# Pairing a minibinder with a strand of BsuPI

A leucine sits partway along a strand of BsuPI, an intracellular proteinase inhibitor from Sinobaca, flanked by polar and charged residues. Our 90-residue minibinder lies alongside it. All structures and binding changes here are predictions rather than measurements.

Target (possibly one domain of the protein): MRWLAAGFMVIMLFTGCGAAEVEEVESGESSMHTEEWELSGGFDEEEYTWEFDFNNISGEPLDLAFNSGQEINVSIYKEGESEPVYNYADEKVFTQSLKEITIRDGNTRKWEEDVDFDLMEPGNYTISFELLVSEINGTTPEQPIELEDHFSIE

Starting binder: EEYEDYDSIIIAPYKKGDKSYIGLLITYADPDKPPEYRSYEVDEDKNILENLIEARKDPENFDYSKLSEKNREVFKELYEKFPHFFKRLR

The predicted pose of the binder on its target:
Amino acid sequence: MRWLAAGFMVIMLFTGCGAAEVEEVESGESSMHTEEWELSGGFDEEEYTWEFDFNNISGEPLDLAFNSGQEINVSIYKEGESEPVYNYADEKVFTQSLKEITIRDGNTRKWEEDVDFDLMEPGNYTISFELLVSEINGTTPEQPIELEDHFSIE
Amino acid sequence: EEYEDYDSIIIAPYKKGDKSYIGLLITYADPDKPPEYRSYEVDEDKNILENLIEARKDPENFDYSKLSEKNREVFKELYEKFPHFFKRLR
């Protein structure tokens, strides 16, 4: 069952100390966008899967270049812990390779994977996504291409 | 005739026995077209992937004197046979 609950990426432009409240962090998607592409991603607490999407909205093909076999990274942290409970790269072997993928206008490239339910105790979590692209259409991104989202396991 | 539209191109060095190679895997936009595999024997070069990265970014200004004669011929063939890979970053 897919869920489409909207995650709200508020990159608070200002991240000063905030009051910590117990808020229900809904299963949702965070997003980041430019004039050329959109990222979205989130964690499904019912299926224990994450999804990370790159959508080309530029009007032209986007060529994503990677300097290794690893295209993304995904990390899940439990609130208050400095080490992730899940990292996408764990137990994977990435080749030393050059890769280029072409995403045509209006198309989305998806990454998704199940997370072992037994690794996640009840609590509040942060999931972080990164697109490890070296260039898009020959241009190095000016900032890391990444998202965060929050969710709870009950 | 031009090359078909690619969905992806992967270039990776590998070894088999005592010999070194550059392998290519090409996947096409046409779902009915099977992936294409090619292999080029090369002289061993610990920096071959870095050299491929540099040559892809600017093939006309890459310093080919860094490469052995054999590897230079392979890089030039890759540039000539797969211009979309080397120029898709337009």

Binder residues 7, 9 and 11 form backbone hydrogen bonds with target Thr102, Glu100 and Leu98, while the first and third helices add side-chain contacts. Mutations always refer to the binder, and each design is compared with the template, the best sequence so far.

## The first strand and first helix

Taken on its own, I11W/R90Q appears binding-neutral. Trp11 keeps the backbone bond to target Leu98 and adds packing against it, as does binder Leu52, for no net gain. Position 90, in the tail, makes no lasting contact either way.

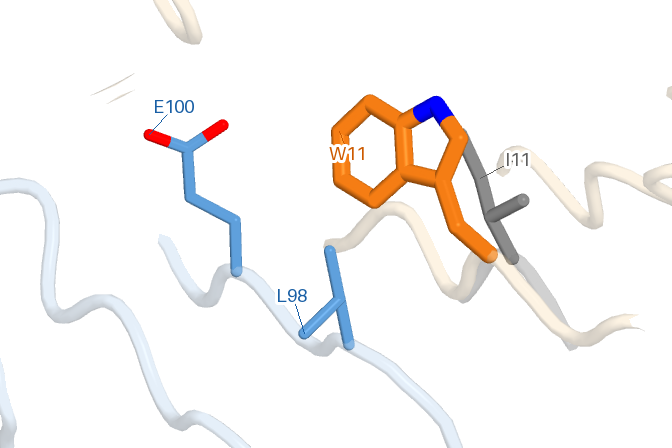
I11W near target Leu98 and Glu100, with the old side chain gray, the new one orange and target residues blue. Here and below, any dashes link polar atoms that lie close in one sampled model; the text goes by what most predictions agree on, which may be fewer bonds.

Our calculations indicate that I10Y/R56F strongly disfavors complex formation. Strand residue Ile10 packs against target Lys99 in the template, and helix residue Arg56 grazes target Ala65 and Glu100. The mutant yields no reliable pose, so its contacts cannot be read.

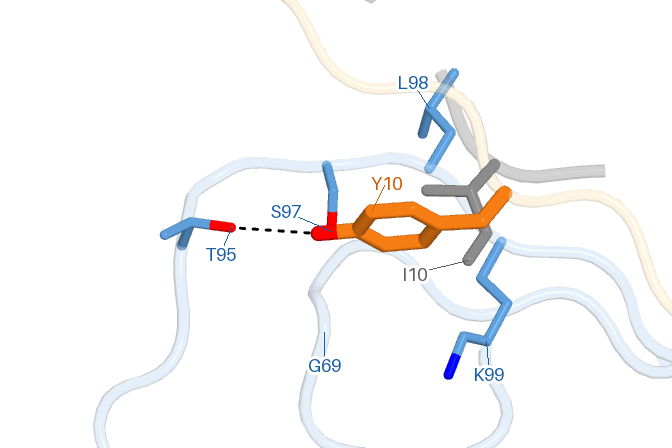
I10Y with target Ser97, Leu98 and Lys99.

When I10Y/R56Q/K57Y enters the template, predicted binding declines sharply, again without a trustworthy pose. Lys57 originally just brushes target Glu135. Tyrosine may be too bulky at position 10, but both designs also remove the positive charge at 56.

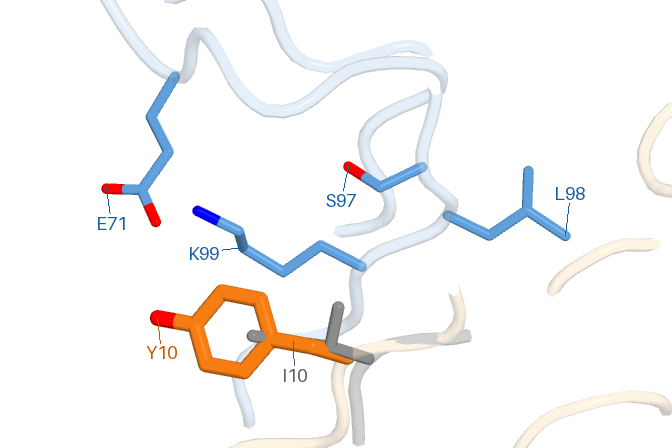
I10Y with target Glu71, Ser97, Leu98 and Lys99.

L49F/R56K: a better predicted binder, and the new template. On the first helix, Phe49 covers target Gln96, Ser97 and Leu98 as leucine did, plausibly with a broader nonpolar face. Lys56 forms a salt bridge with target Glu100, which arginine hardly reached. Either could explain the gain.

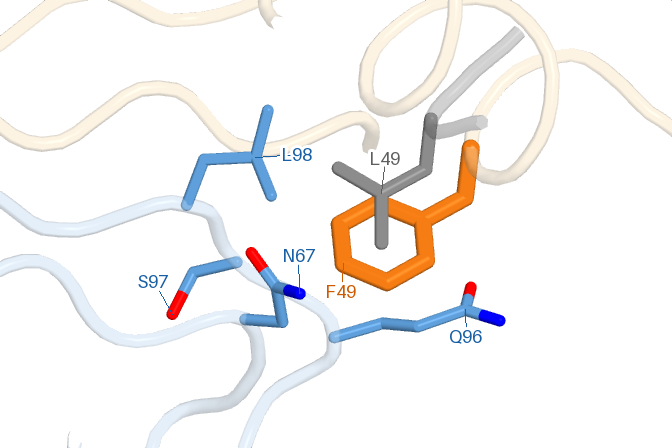
L49F with target Asn67, Gln96, Ser97 and Leu98.

## Around target Lys99 and Gln96

The E4D/S8E/T27I variant's modelled grip is tighter than before, and all three mutations carry forward. Ser8 only packed against target Ile101. Glu8 keeps that contact and both packs against and pairs with target Lys99, apparently outweighing the like charge of nearby target Glu71. Positions 4 and 27 stay off the interface, though they could help indirectly.

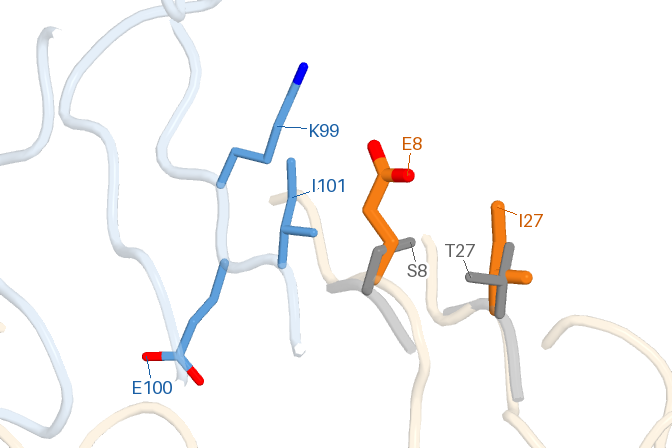
S8E and T27I, shown with target Lys99, Glu100 and Ile101.

As a pair, P13T/F49T appears to disfavor binding heavily. Strand position 13 skims target Gln96 before and after. Thr49 gives up the ring's packing and only grazes Gln96, while binder Lys56 and Phe85 lose target Leu98. Uncovering that leucine is the likely cost.

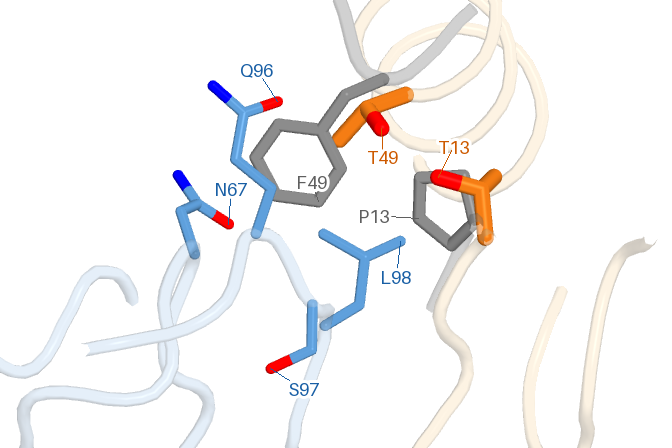
F49T and P13T with target Asn67, Gln96, Ser97 and Leu98.

The calculations indicate that I10T/L24V favors complex formation, so it becomes the template. Thr10 trades packing on target Lys99 for light contact with Ser97 through Lys99, and Val24, on the second strand, stays off the target. Binder Glu8 gains a salt bridge to target Arg109. Perhaps a smaller residue at 10, still β-branched and suited to a strand, lets its neighbors settle.

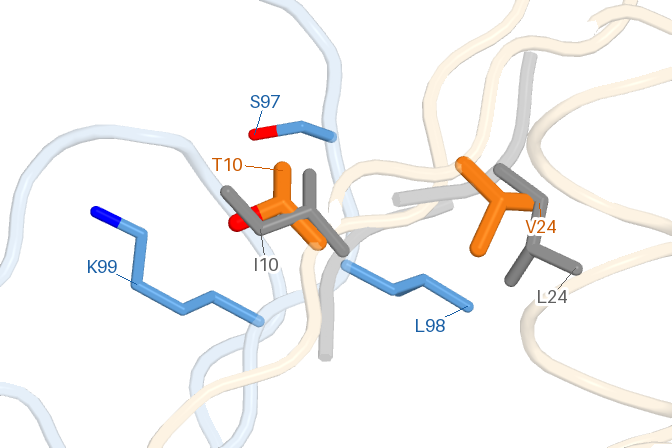
I10T and L24V, shown with target Ser97, Leu98 and Lys99.

## Strand positions 9 and 13

With I9R/K16D/S20W introduced, predicted binding declines. Arg9 keeps the backbone bond to target Glu100 and replaces packing with a salt bridge. However, binder Glu8 loses target Ile101 and Arg109, and binder Arg90 loses its bridge to target Asp63. Positions 16 and 20 make no steady contact.

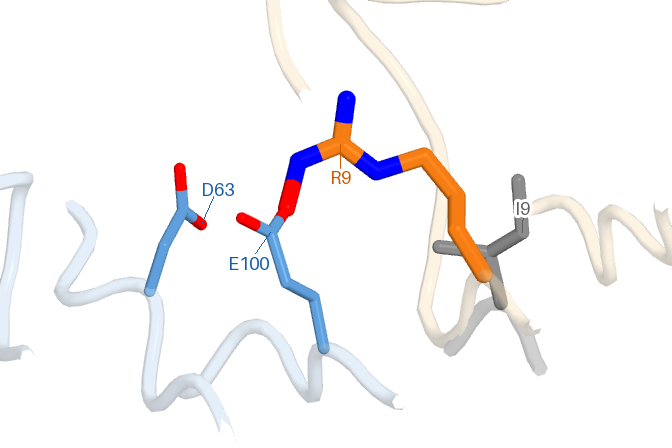
I9R with target Asp63 and Glu100.

I9R/P13L: essentially no change in predicted binding. Arg9 bridges target Asp63 and Glu100. Leu13, having the backbone NH that proline lacks, hydrogen-bonds to target Gln96 and also packs against it, and binder Tyr3 gains contacts. Binder Glu8 loses both salt bridges and Asp5 loses its bridge to target Arg104, which may cancel the gains.

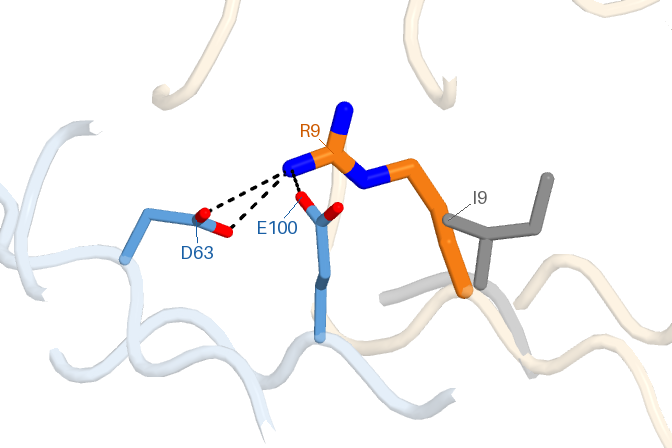
I9R with target Asp63 and Glu100, the old binder overlaid on the new pose.

The P13L/S20W/S39R variant's computed grip is looser than the template's. Leu13 again bonds to the backbone of target Gln96, and positions 20 and 39, on other strands, stay clear of the target. Binder Leu52 gains packing on target Leu98 as Lys56 loses it. These contacts do not clearly explain the decline.

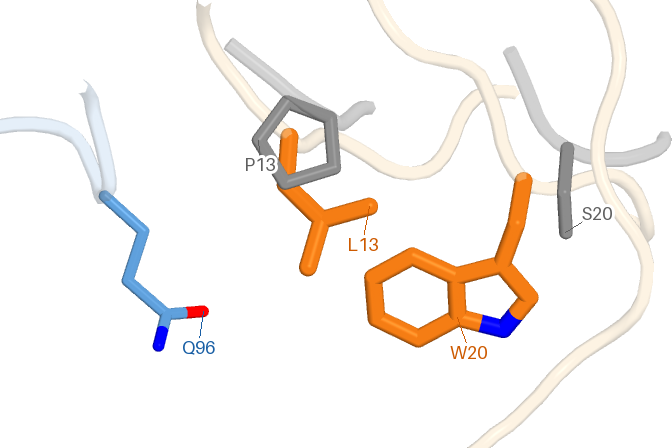
P13L and S20W, shown with target Gln96.

Taken together, E2D/P13L appears to disfavor binding. Loop position 2 contacts nothing steadily, and Leu13 makes the same backbone bond. Binder Asp5 loses target Arg104, and Lys56 loses target Leu98. Extending the strand pairing seems to cost contacts elsewhere.

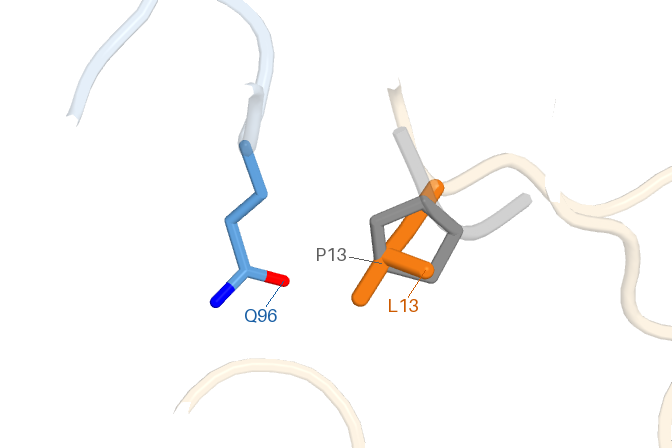
P13L with target Gln96.

## The helices, the tail and the paired strand

Our calculations indicate that I53S/H84F/R88L is neutral toward complex formation, leaving the template unchanged. Ser53 still packs against target Leu98. Phe84, on the third helix, gives up histidine's hydrogen bond to target Asp63, and Leu88 drops arginine's bridge to target Glu135. These polar contacts may be worth little, or new packing of binder Lys56 on target Glu100 may compensate.

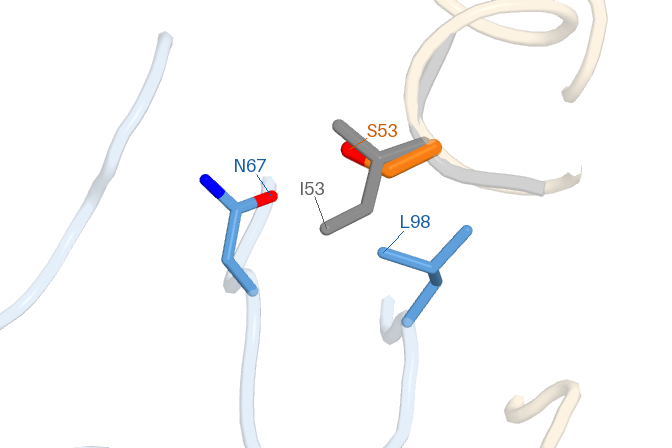
I53S with target Asn67 and Leu98, the old binder overlaid on the new pose.

When I11L/I53P/R88S goes in, predicted binding falls. Leu11 keeps its backbone bond and Pro53 its packing, both with target Leu98, while Ser88 loses target Glu135. Proline may distort the first helix: binder Lys56 and Phe85 leave Leu98, although Leu52 moves in. Binder Glu8 also loses its bridge to target Lys99.

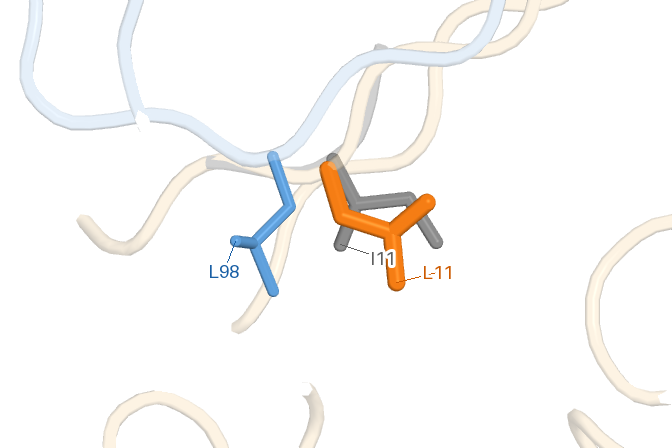
I11L with target Leu98.

E8Q/I9V/F49K: a much worse predicted binder. Gln8 retains packing but forms neither salt bridge, and Val9 keeps its backbone bond but stops packing on target Glu100. Lys49 hydrogen-bonds to target Asn67 and Gln96 and still touches Leu98, yet a flexible, charged chain probably replaces the ring poorly. The blame cannot be divided among them.

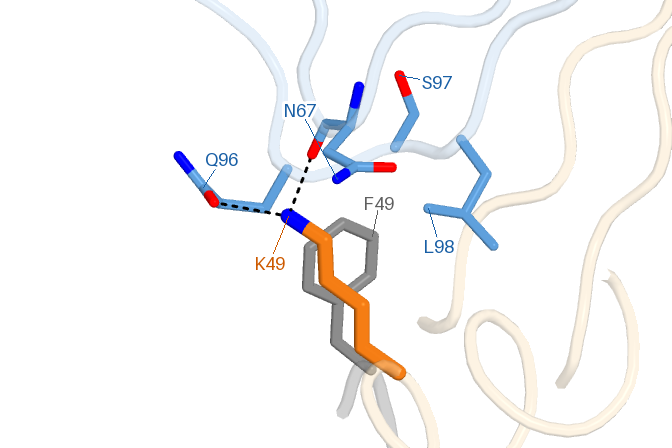
F49K with target Asn67, Gln96, Ser97 and Leu98.

The E8D/F85L/R90V variant's modelled grip is far looser than before. The shorter Asp8 keeps target Arg109 but loses Lys99 and Ile101, suggesting that reach matters alongside charge. Leu85 holds target Glu100 but loses Leu98. Val90 sheds both the bridge to target Asp63 and an unfavorable approach to Arg104.

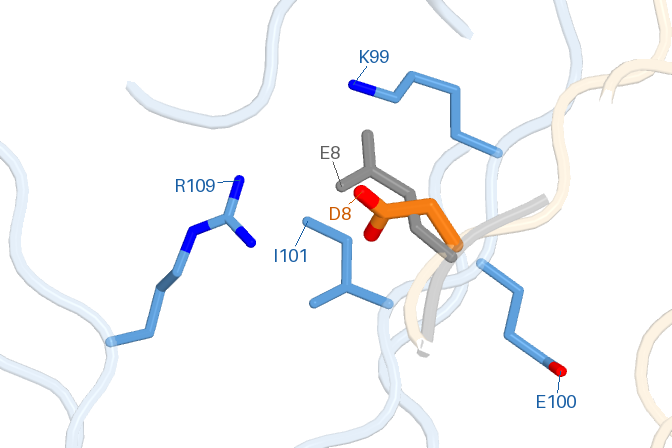
E8D with target Lys99, Glu100, Ile101 and Arg109.

In combination, I9K/P13Q appears to disfavor binding strongly. Lys9 keeps isoleucine's contacts with target Glu100 and adds a salt bridge, while Gln13 bonds to the backbone of target Gln96. Yet binder Glu8 loses target Ile101 and Arg109, and Phe85 loses Leu98. As with Arg9, the new charge pair seems to come at Glu8's expense.

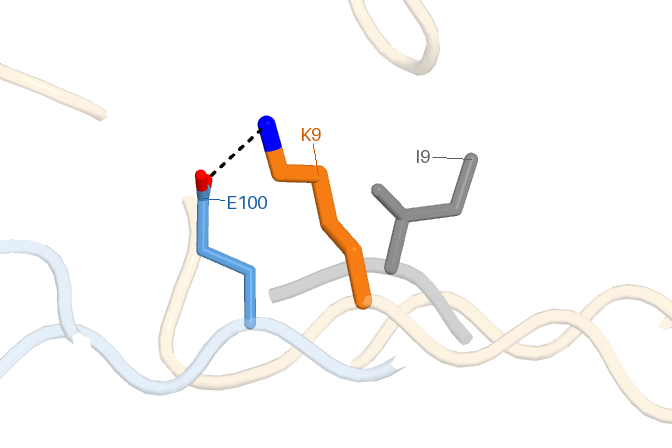
I9K with target Glu100, the old binder overlaid on the new pose.

## The interface as a whole

The best design combines L49F/R56K, E4D/S8E/T27I and I10T/L24V. It is predicted to bind far better than the start, with a confidently modelled interface.

Final binder: EEYDDYDEITIAPYKKGDKSYIGVLIIYADPDKPPEYRSYEVDEDKNIFENLIEAKKDPENFDYSKLSEKNREVFKELYEKFPHFFKRLR

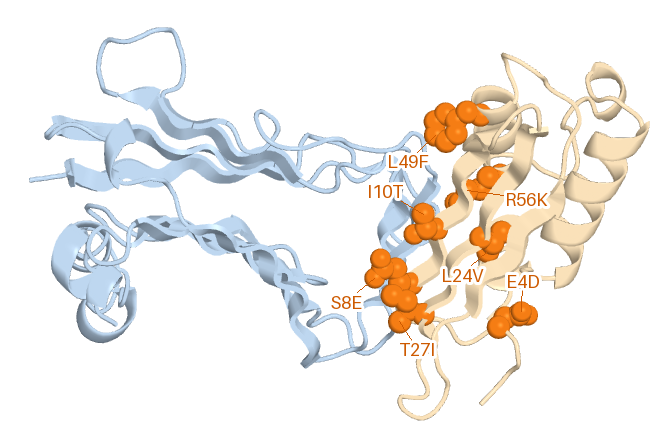
The final complex, with the target pale blue, the binder pale orange and side chains that differ from the start as orange spheres.

The predictions favor a binder strand paired through positions 7, 9 and 11, with target Leu98 enclosed by binder Phe49, Ile53, Lys56 and Phe85. Large nonpolar side chains seem best at 49 and 85, whereas 53 can tolerate serine. Charges should complement the target: glutamate at 8 for Lys99 and Arg109, lysine at 56 for Glu100, and aspartates at 5 and 7 for Arg104. Isoleucine at 9, threonine at 10 and proline at 13 complete the preferred strand.

Since every design combines mutations, the cautions are inferences. The models argue against tyrosine at 10, polar residues at 49, proline at 53, and shortening or neutralizing Glu8. A positive charge at 9 or an extra backbone bond at 13 never brings a predicted improvement, so weigh each new contact against those that disappear with it.